Student: The site centers on a phenylalanine in a loop of the target, an 8-oxo-dGTP diphosphatase from Spirochaetaceae. The target sequence is: MPKSVAGIIKKDQKFLLGKRKPGGSIGGKWEFPGGKVESKESLEDALKREFLEELDVEIEVNKFIVMKDFSTNGHKFKLYAFYIDLKSDNIKYNEHDKFDYFTIDEIKKLGDNFADSDKLLLEHL

The starting binder is an antibody Fv: VH: DVQLQQSGAELVRPGASVKLSCKASGYISNAYVMHWVKQTPVHGLEWIGAIYSYDGSTAYSQKFKGKATKTADKSSSTAYMELRSLTSEDSAVYYCTIFDLNKSAFVYWGQGTLVTVSS VL: DIVMTQSPKSMSMSVGERVTLSCKASENVDLDVSWYQQKPEQSPKLLIYGASTRHTGVPDRFTGSGSATDFTLTLSSVQAEDLADYYCGQSYDTPITFGAGTKLELK

How should I read its contacts?

Tutor: The structures and every verdict on binding come from computation, with no measurement behind them. Numbering runs sequentially along each chain. HC and LC mark the binder's heavy and light chains, and unprefixed residues are the target's. Your phenylalanine is F64, contacted by HC V33, HC Y52 and HC L101.

Student: The first step is HC S53→P/HC N102→T. The serine grazes F64; the asparagine rests on S42 and hydrogen-bonds to the L43 backbone. Does predicted binding weaken or strengthen?

Tutor: It weakens sharply, and no reliable pose emerges, so we keep the starting design. Proline may strain CDR-H2, or threonine may be too short to reach L43.

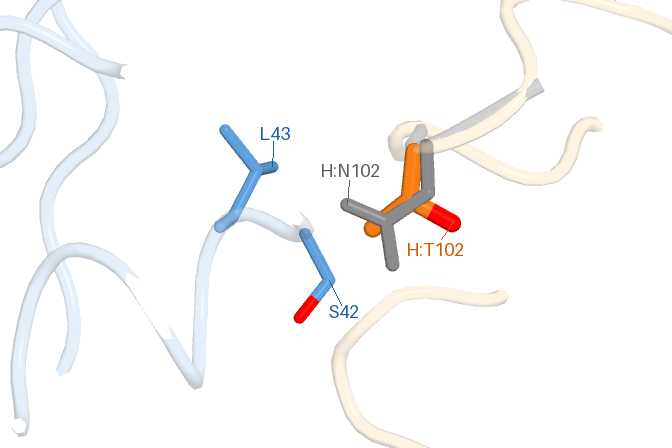
HC N102→T near S42 and L43, overlaid on the earlier pose, with the old side chain gray, the new one orange and target residues blue. The close-ups each come from a single predicted structure, whose polar contacts are dashed; the description keeps to bonds found in a majority of the models.

Student: In HC Y54→L/HC S104→T, the tyrosine lies against K63 and Y83, and the serine hydrogen-bonds to K3. Is this predicted to be the better binder?

Tutor: No, predicted much worse, with no trustworthy pose. Losing the ring or adding a methyl beside K3 could be responsible.

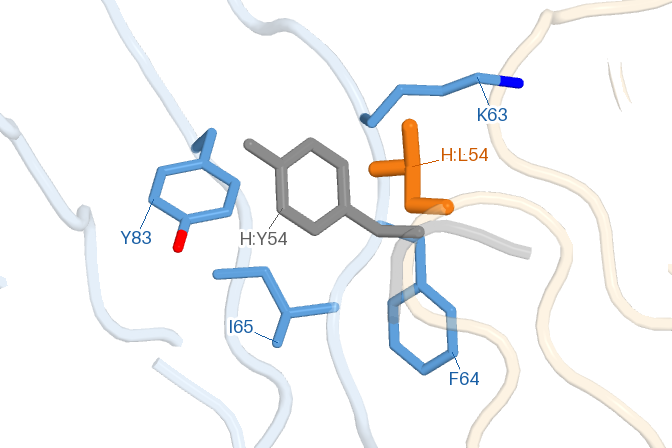
HC Y54→L overlaid on the earlier pose, near K63, F64 and Y83.

Student: Next is HC N30→G/HC S57→N. The asparagine hydrogen-bonds to the backbone of V61 and N62, and the serine brushes H124. Does this sacrifice predicted strength?

Tutor: No, strength is preserved, though without a gain we don't adopt it. Glycine makes only glancing contacts, but HC N57 bonds to the I65 backbone and HC S29 to E44, perhaps compensating.

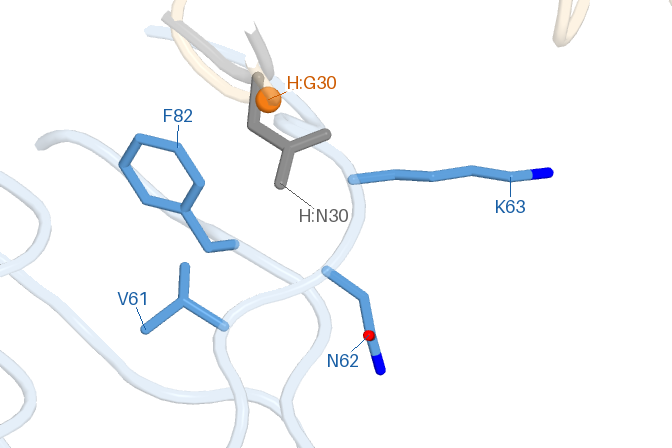
HC N30→G beside V61, N62 and F82.

Student: HC N102→W/LC D30→M replaces residues that hydrogen-bond to the backbone of L43 and M1, respectively. Is it worth synthesizing for tighter binding?

Tutor: No, it is predicted to bind far worse, and its placement is uncertain. Both sites trade a small polar group for a larger, greasier one, which probably suits exposed backbone poorly.

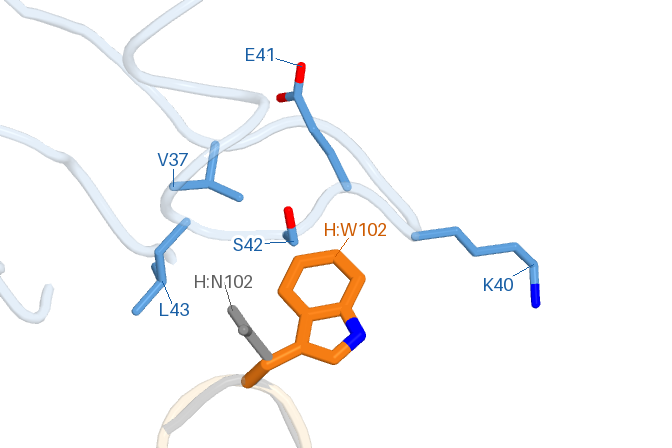
HC N102→W overlaid on the earlier pose, near E41, S42 and L43.

Student: Take HC N30→H/HC L101→Y. The asparagine holds the V61 and N62 backbone, and the leucine nestles among L43, F64 and Y80. Say whether this hurts or helps modelled binding.

Tutor: It hurts badly, leaving no dependable pose. Tyrosine may overfill the leucine's hydrophobic niche, though the histidine could also contribute.

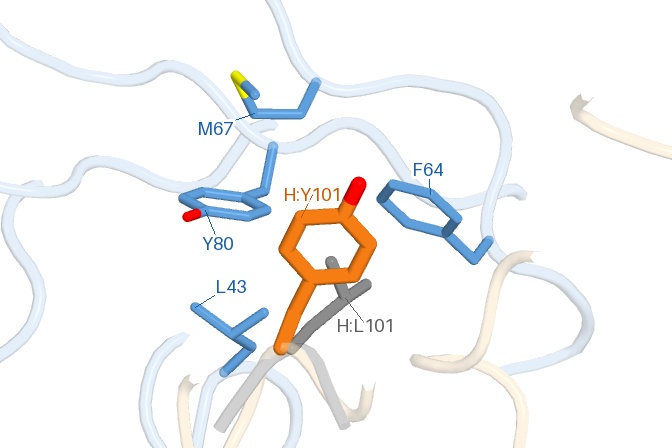
HC L101→Y among L43, F64 and Y80.

Student: In HC A31→V/HC N102→D, the alanine has no lasting contact, and the asparagine meets S42 and L43. Does the variant lose predicted affinity?

Tutor: No, it gains affinity and becomes the working design. Valine lightly touches L43 and F82, while aspartate keeps the asparagine's contacts, plausibly because a carboxylate accepts backbone hydrogen bonds well. HC L101 adds a backbone bond to K3, and HC N30 switches from the V61 backbone to that of F64. Neither mutation can take sole credit.

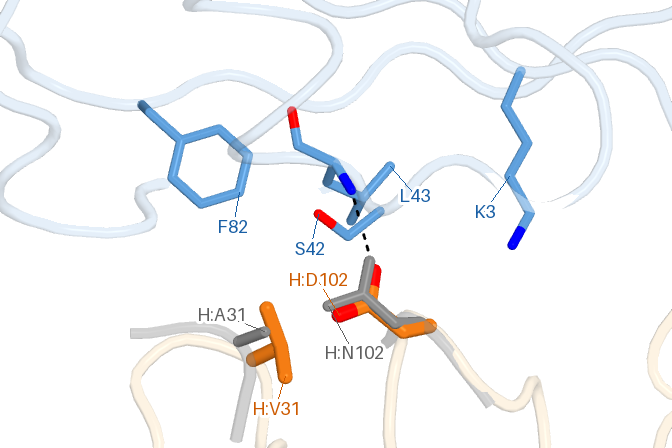
HC N102→D/HC A31→V with K3, S42, L43 and F82.

Student: Now HC Y54→L/LC D93→F. The tyrosine touches I65 and Y83; the aspartate forms a salt bridge with K76 but sits near the like-charged D69. Is binding expected to weaken or strengthen?

Tutor: Neither; it's steady, and the working design stays. Leucine packs against K63 and Y83, and phenylalanine against D69 and K76, perhaps shedding attraction and repulsion together. Leucine's tolerance here casts suspicion on HC S104→T in the second step, although the background differs.

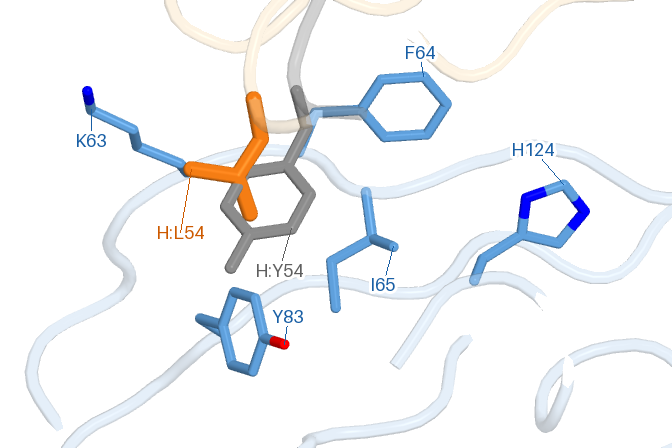
HC Y54→L beside K63, I65 and Y83.

Student: HC Y54→F/HC D55→S changes that same tyrosine and an aspartate hydrogen-bonded to H124. Is it predicted to be the better binder?

Tutor: Yes, predicted better, so both mutations carry forward. Phenylalanine lies against K63 and Y83. Serine contacts I65 and bonds to its backbone, while HC S57 settles against H124. A small, neutral residue may fit beside I65 more easily than aspartate.

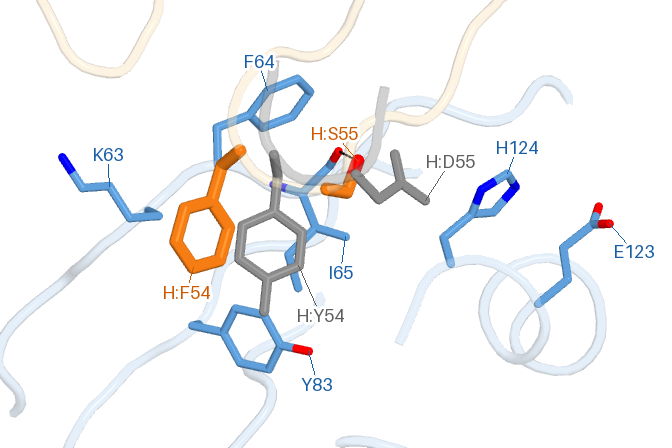
HC Y54→F/HC D55→S near K63, I65, Y83 and H124.

Student: In HC Y52→Q/LC Y92→E, the HC tyrosine covers F64 and V66. The LC tyrosine touches M1, and its backbone bonds to K78. Does this sacrifice modelled strength?

Tutor: Yes, a great deal, so we drop it. Glutamate retains the LC contacts, but glutamine keeps F64 and loses V66. That hydrophobic patch probably prefers a broad ring, though the new LC charge may cost something too.

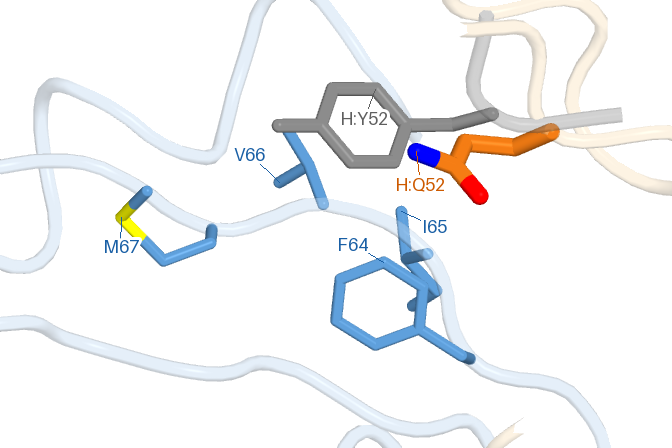
HC Y52→Q beside F64 and V66.

Student: HC F54→P/HC D102→E alters the ring on K63 and Y83 and the aspartate at S42 and L43. Is it worth making for tighter binding?

Tutor: No, binding is predicted to be much worse. Proline loses Y83, and neighboring HC S55 no longer packs against I65, suggesting a distorted loop. Glutamate keeps the L43 bond, but its extra length might explain why HC L101 loses its bond to K3.

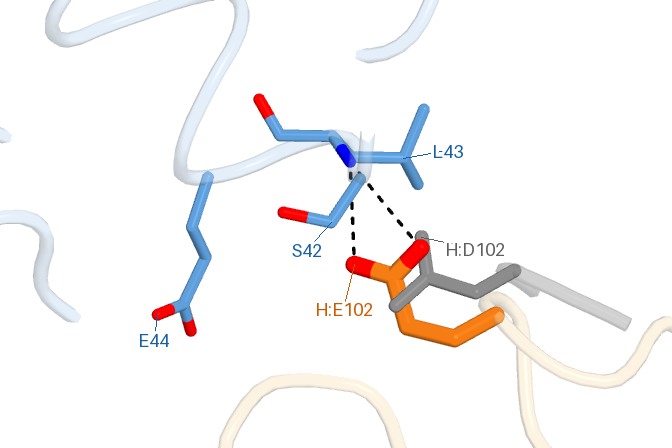
HC D102→E beside S42, L43 and E44.

Student: In HC Y32→F/HC S104→D, the tyrosine has no stable target contact, and the serine hydrogen-bonds to K3. Does this hurt or help predicted binding?

Tutor: It helps, giving a new working design. Aspartate forms a salt bridge with K3, and the LC S91 backbone gains a bond to K78. Charge pairing is the likely reason, since the phenylalanine also makes no steady contact, but an indirect effect remains possible.

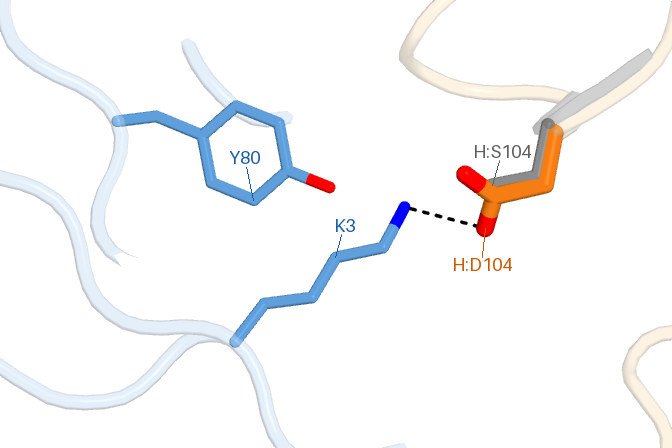
HC S104→D with K3 and Y80.

Student: What about HC F54→Y/HC S55→A? The ring touches K63 and Y83, and the serine bonds to the I65 backbone. Is predicted affinity lost?

Tutor: No, it is preserved, and we keep the working design. Tyrosine makes the same contacts, and alanine still packs against I65 without the hydrogen bond. The earlier gain here may therefore owe more to removing aspartate than to serine's hydroxyl.

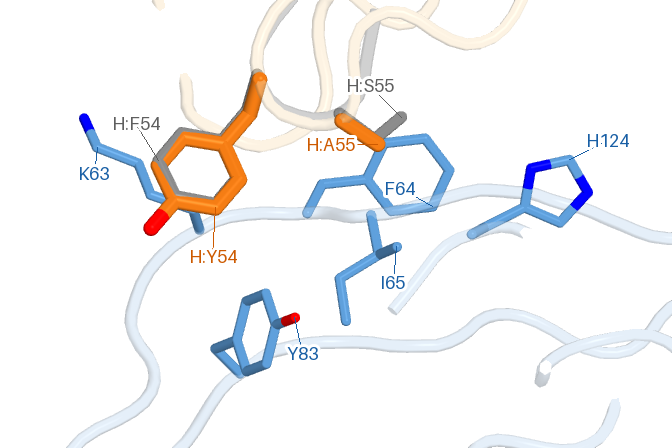
HC F54→Y/HC S55→A near K63, I65 and Y83.

Student: HC F54→Y/LC T94→S pairs that ring swap with changing a threonine hydrogen-bonded to D69. Does computed binding weaken or strengthen?

Tutor: Neither, so nothing carries forward. Tyrosine again meets K63 and Y83, while serine only skims D69. That hydrogen bond appears to contribute little.

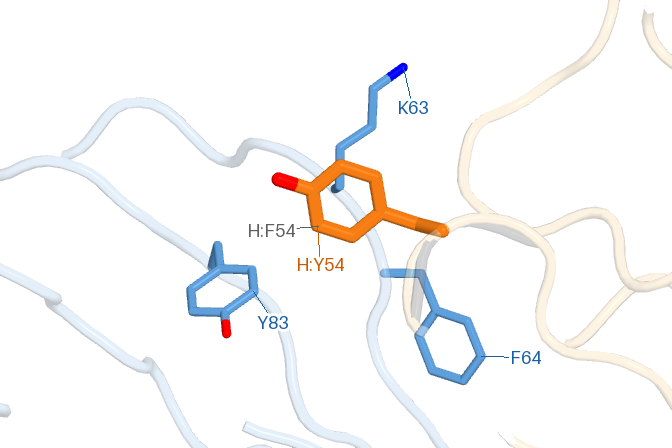
HC F54→Y beside K63, F64 and Y83.

Student: HC Y52→H/HC S55→G changes the ring over F64 and V66 and the serine against I65. Is this predicted to bind better?

Tutor: No, predicted worse. Histidine retains both partners, but glycine loses I65, and HC N30 lets go of E44, K63 and F64. Since alanine is tolerated, HC position 55 may need at least a methyl, or the smaller, more polar histidine may cover the patch less well.

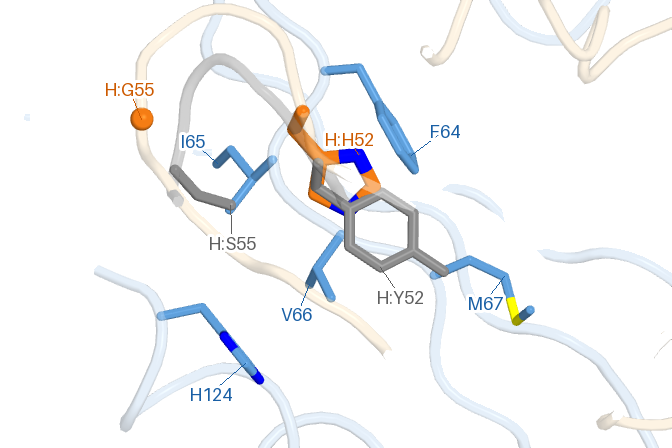
HC Y52→H/HC S55→G near F64, I65 and V66.

Student: In HC S57→N/LC D30→I, the serine hydrogen-bonds to H124 and the aspartate to the M1 backbone. Does this sacrifice expected strength?

Tutor: Yes, heavily. Asparagine keeps the H124 contacts, whereas isoleucine cannot make the side-chain bond and hardly reaches M1. HC N30 again loses contacts. I suspect the LC mutation, since HC S57→N is tolerated in the third step.

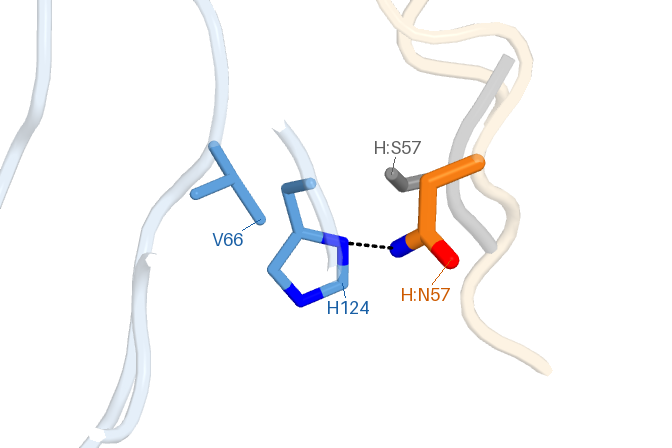
HC S57→N beside V66 and H124.

Student: HC V31→Q/HC V33→I replaces valines resting on F82 and F64, respectively. Is it worth synthesizing to tighten binding?

Tutor: No, it is predicted to bind far worse, in a different pose. Glutamine bonds to K3 and the E41 backbone, while isoleucine has no consistent contact. The original fit may leave little room for larger side chains.

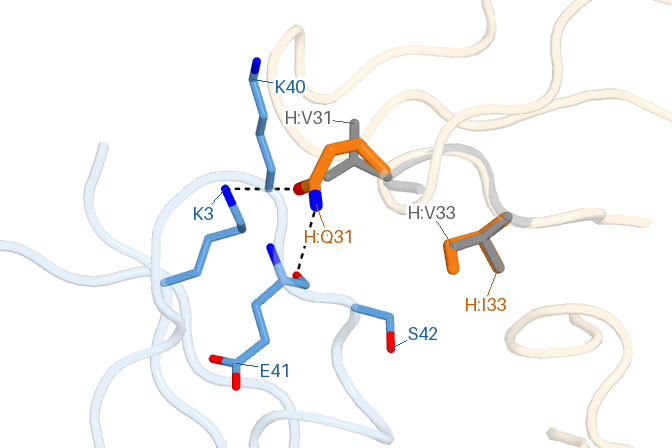
HC V31→Q/HC V33→I, with the old binder overlaid on the new pose, near K3, E41 and S42.

Student: In HC D102→N/LC D32→L, the aspartates bond to the backbone of L43 and M1, respectively. Does this hurt or help modelled binding?

Tutor: It hurts, so the working design stands. Asparagine keeps its predecessor's contacts and adds a bond to E44, which HC N30 loses. Leucine only brushes M1. The lost M1 bond and the lost HC charge are both plausible causes.

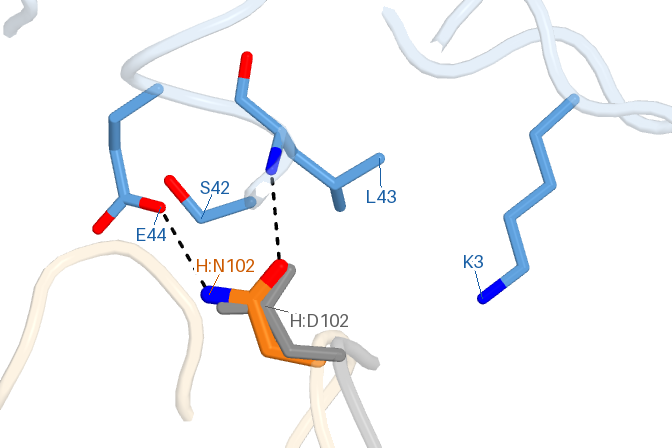
HC D102→N with S42, L43 and E44.

Student: Which design is best overall?

Tutor: The one carrying HC A31→V/HC Y32→F/HC Y54→F/HC D55→S/HC N102→D/HC S104→D, with LC unchanged. It has a confidently modelled interface and is predicted to bind far better than the start: VH: DVQLQQSGAELVRPGASVKLSCKASGYISNVFVMHWVKQTPVHGLEWIGAIYSFSGSTAYSQKFKGKATKTADKSSSTAYMELRSLTSEDSAVYYCTIFDLDKDAFVYWGQGTLVTVSS VL: DIVMTQSPKSMSMSVGERVTLSCKASENVDLDVSWYQQKPEQSPKLLIYGASTRHTGVPDRFTGSGSATDFTLTLSSVQAEDLADYYCGQSYDTPITFGAGTKLELK

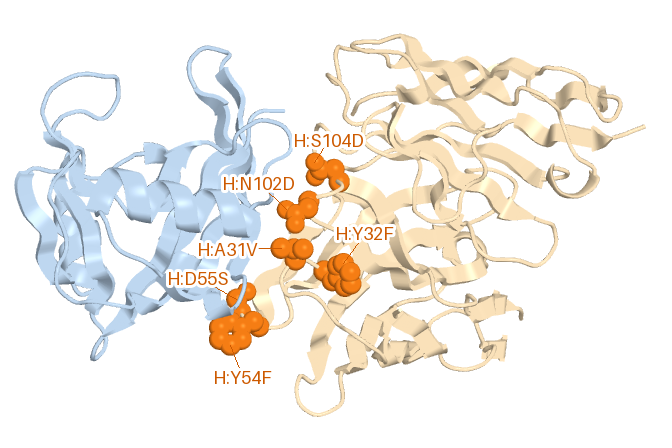
The final complex, with the target pale blue, the binder pale orange and side chains that differ from the start as orange spheres.

Student: So what does this target want?

Tutor: The predictions favor a snug hydrophobic center: HC V33, HC Y52 and HC L101 around F64, with HC V31 on F82. HC position 54 suits either phenylalanine or tyrosine against K63 and Y83, and tolerates leucine in one pairing. HC position 55 suits serine or alanine against I65.

Around that center they favor short acidic side chains: HC D104 for K3, HC D102 for the L43 backbone, and LC D30 and LC D32 for the M1 backbone. The side-chain contacts with K76 and D69 look more negotiable.

Because the mutations come in pairs, individual blame remains an inference. Still, the predictions argue against enlarging the central valines or leucine, replacing HC Y52 with a smaller polar residue, putting proline in CDR-H2, or swapping the backbone-binding aspartates for hydrophobic residues.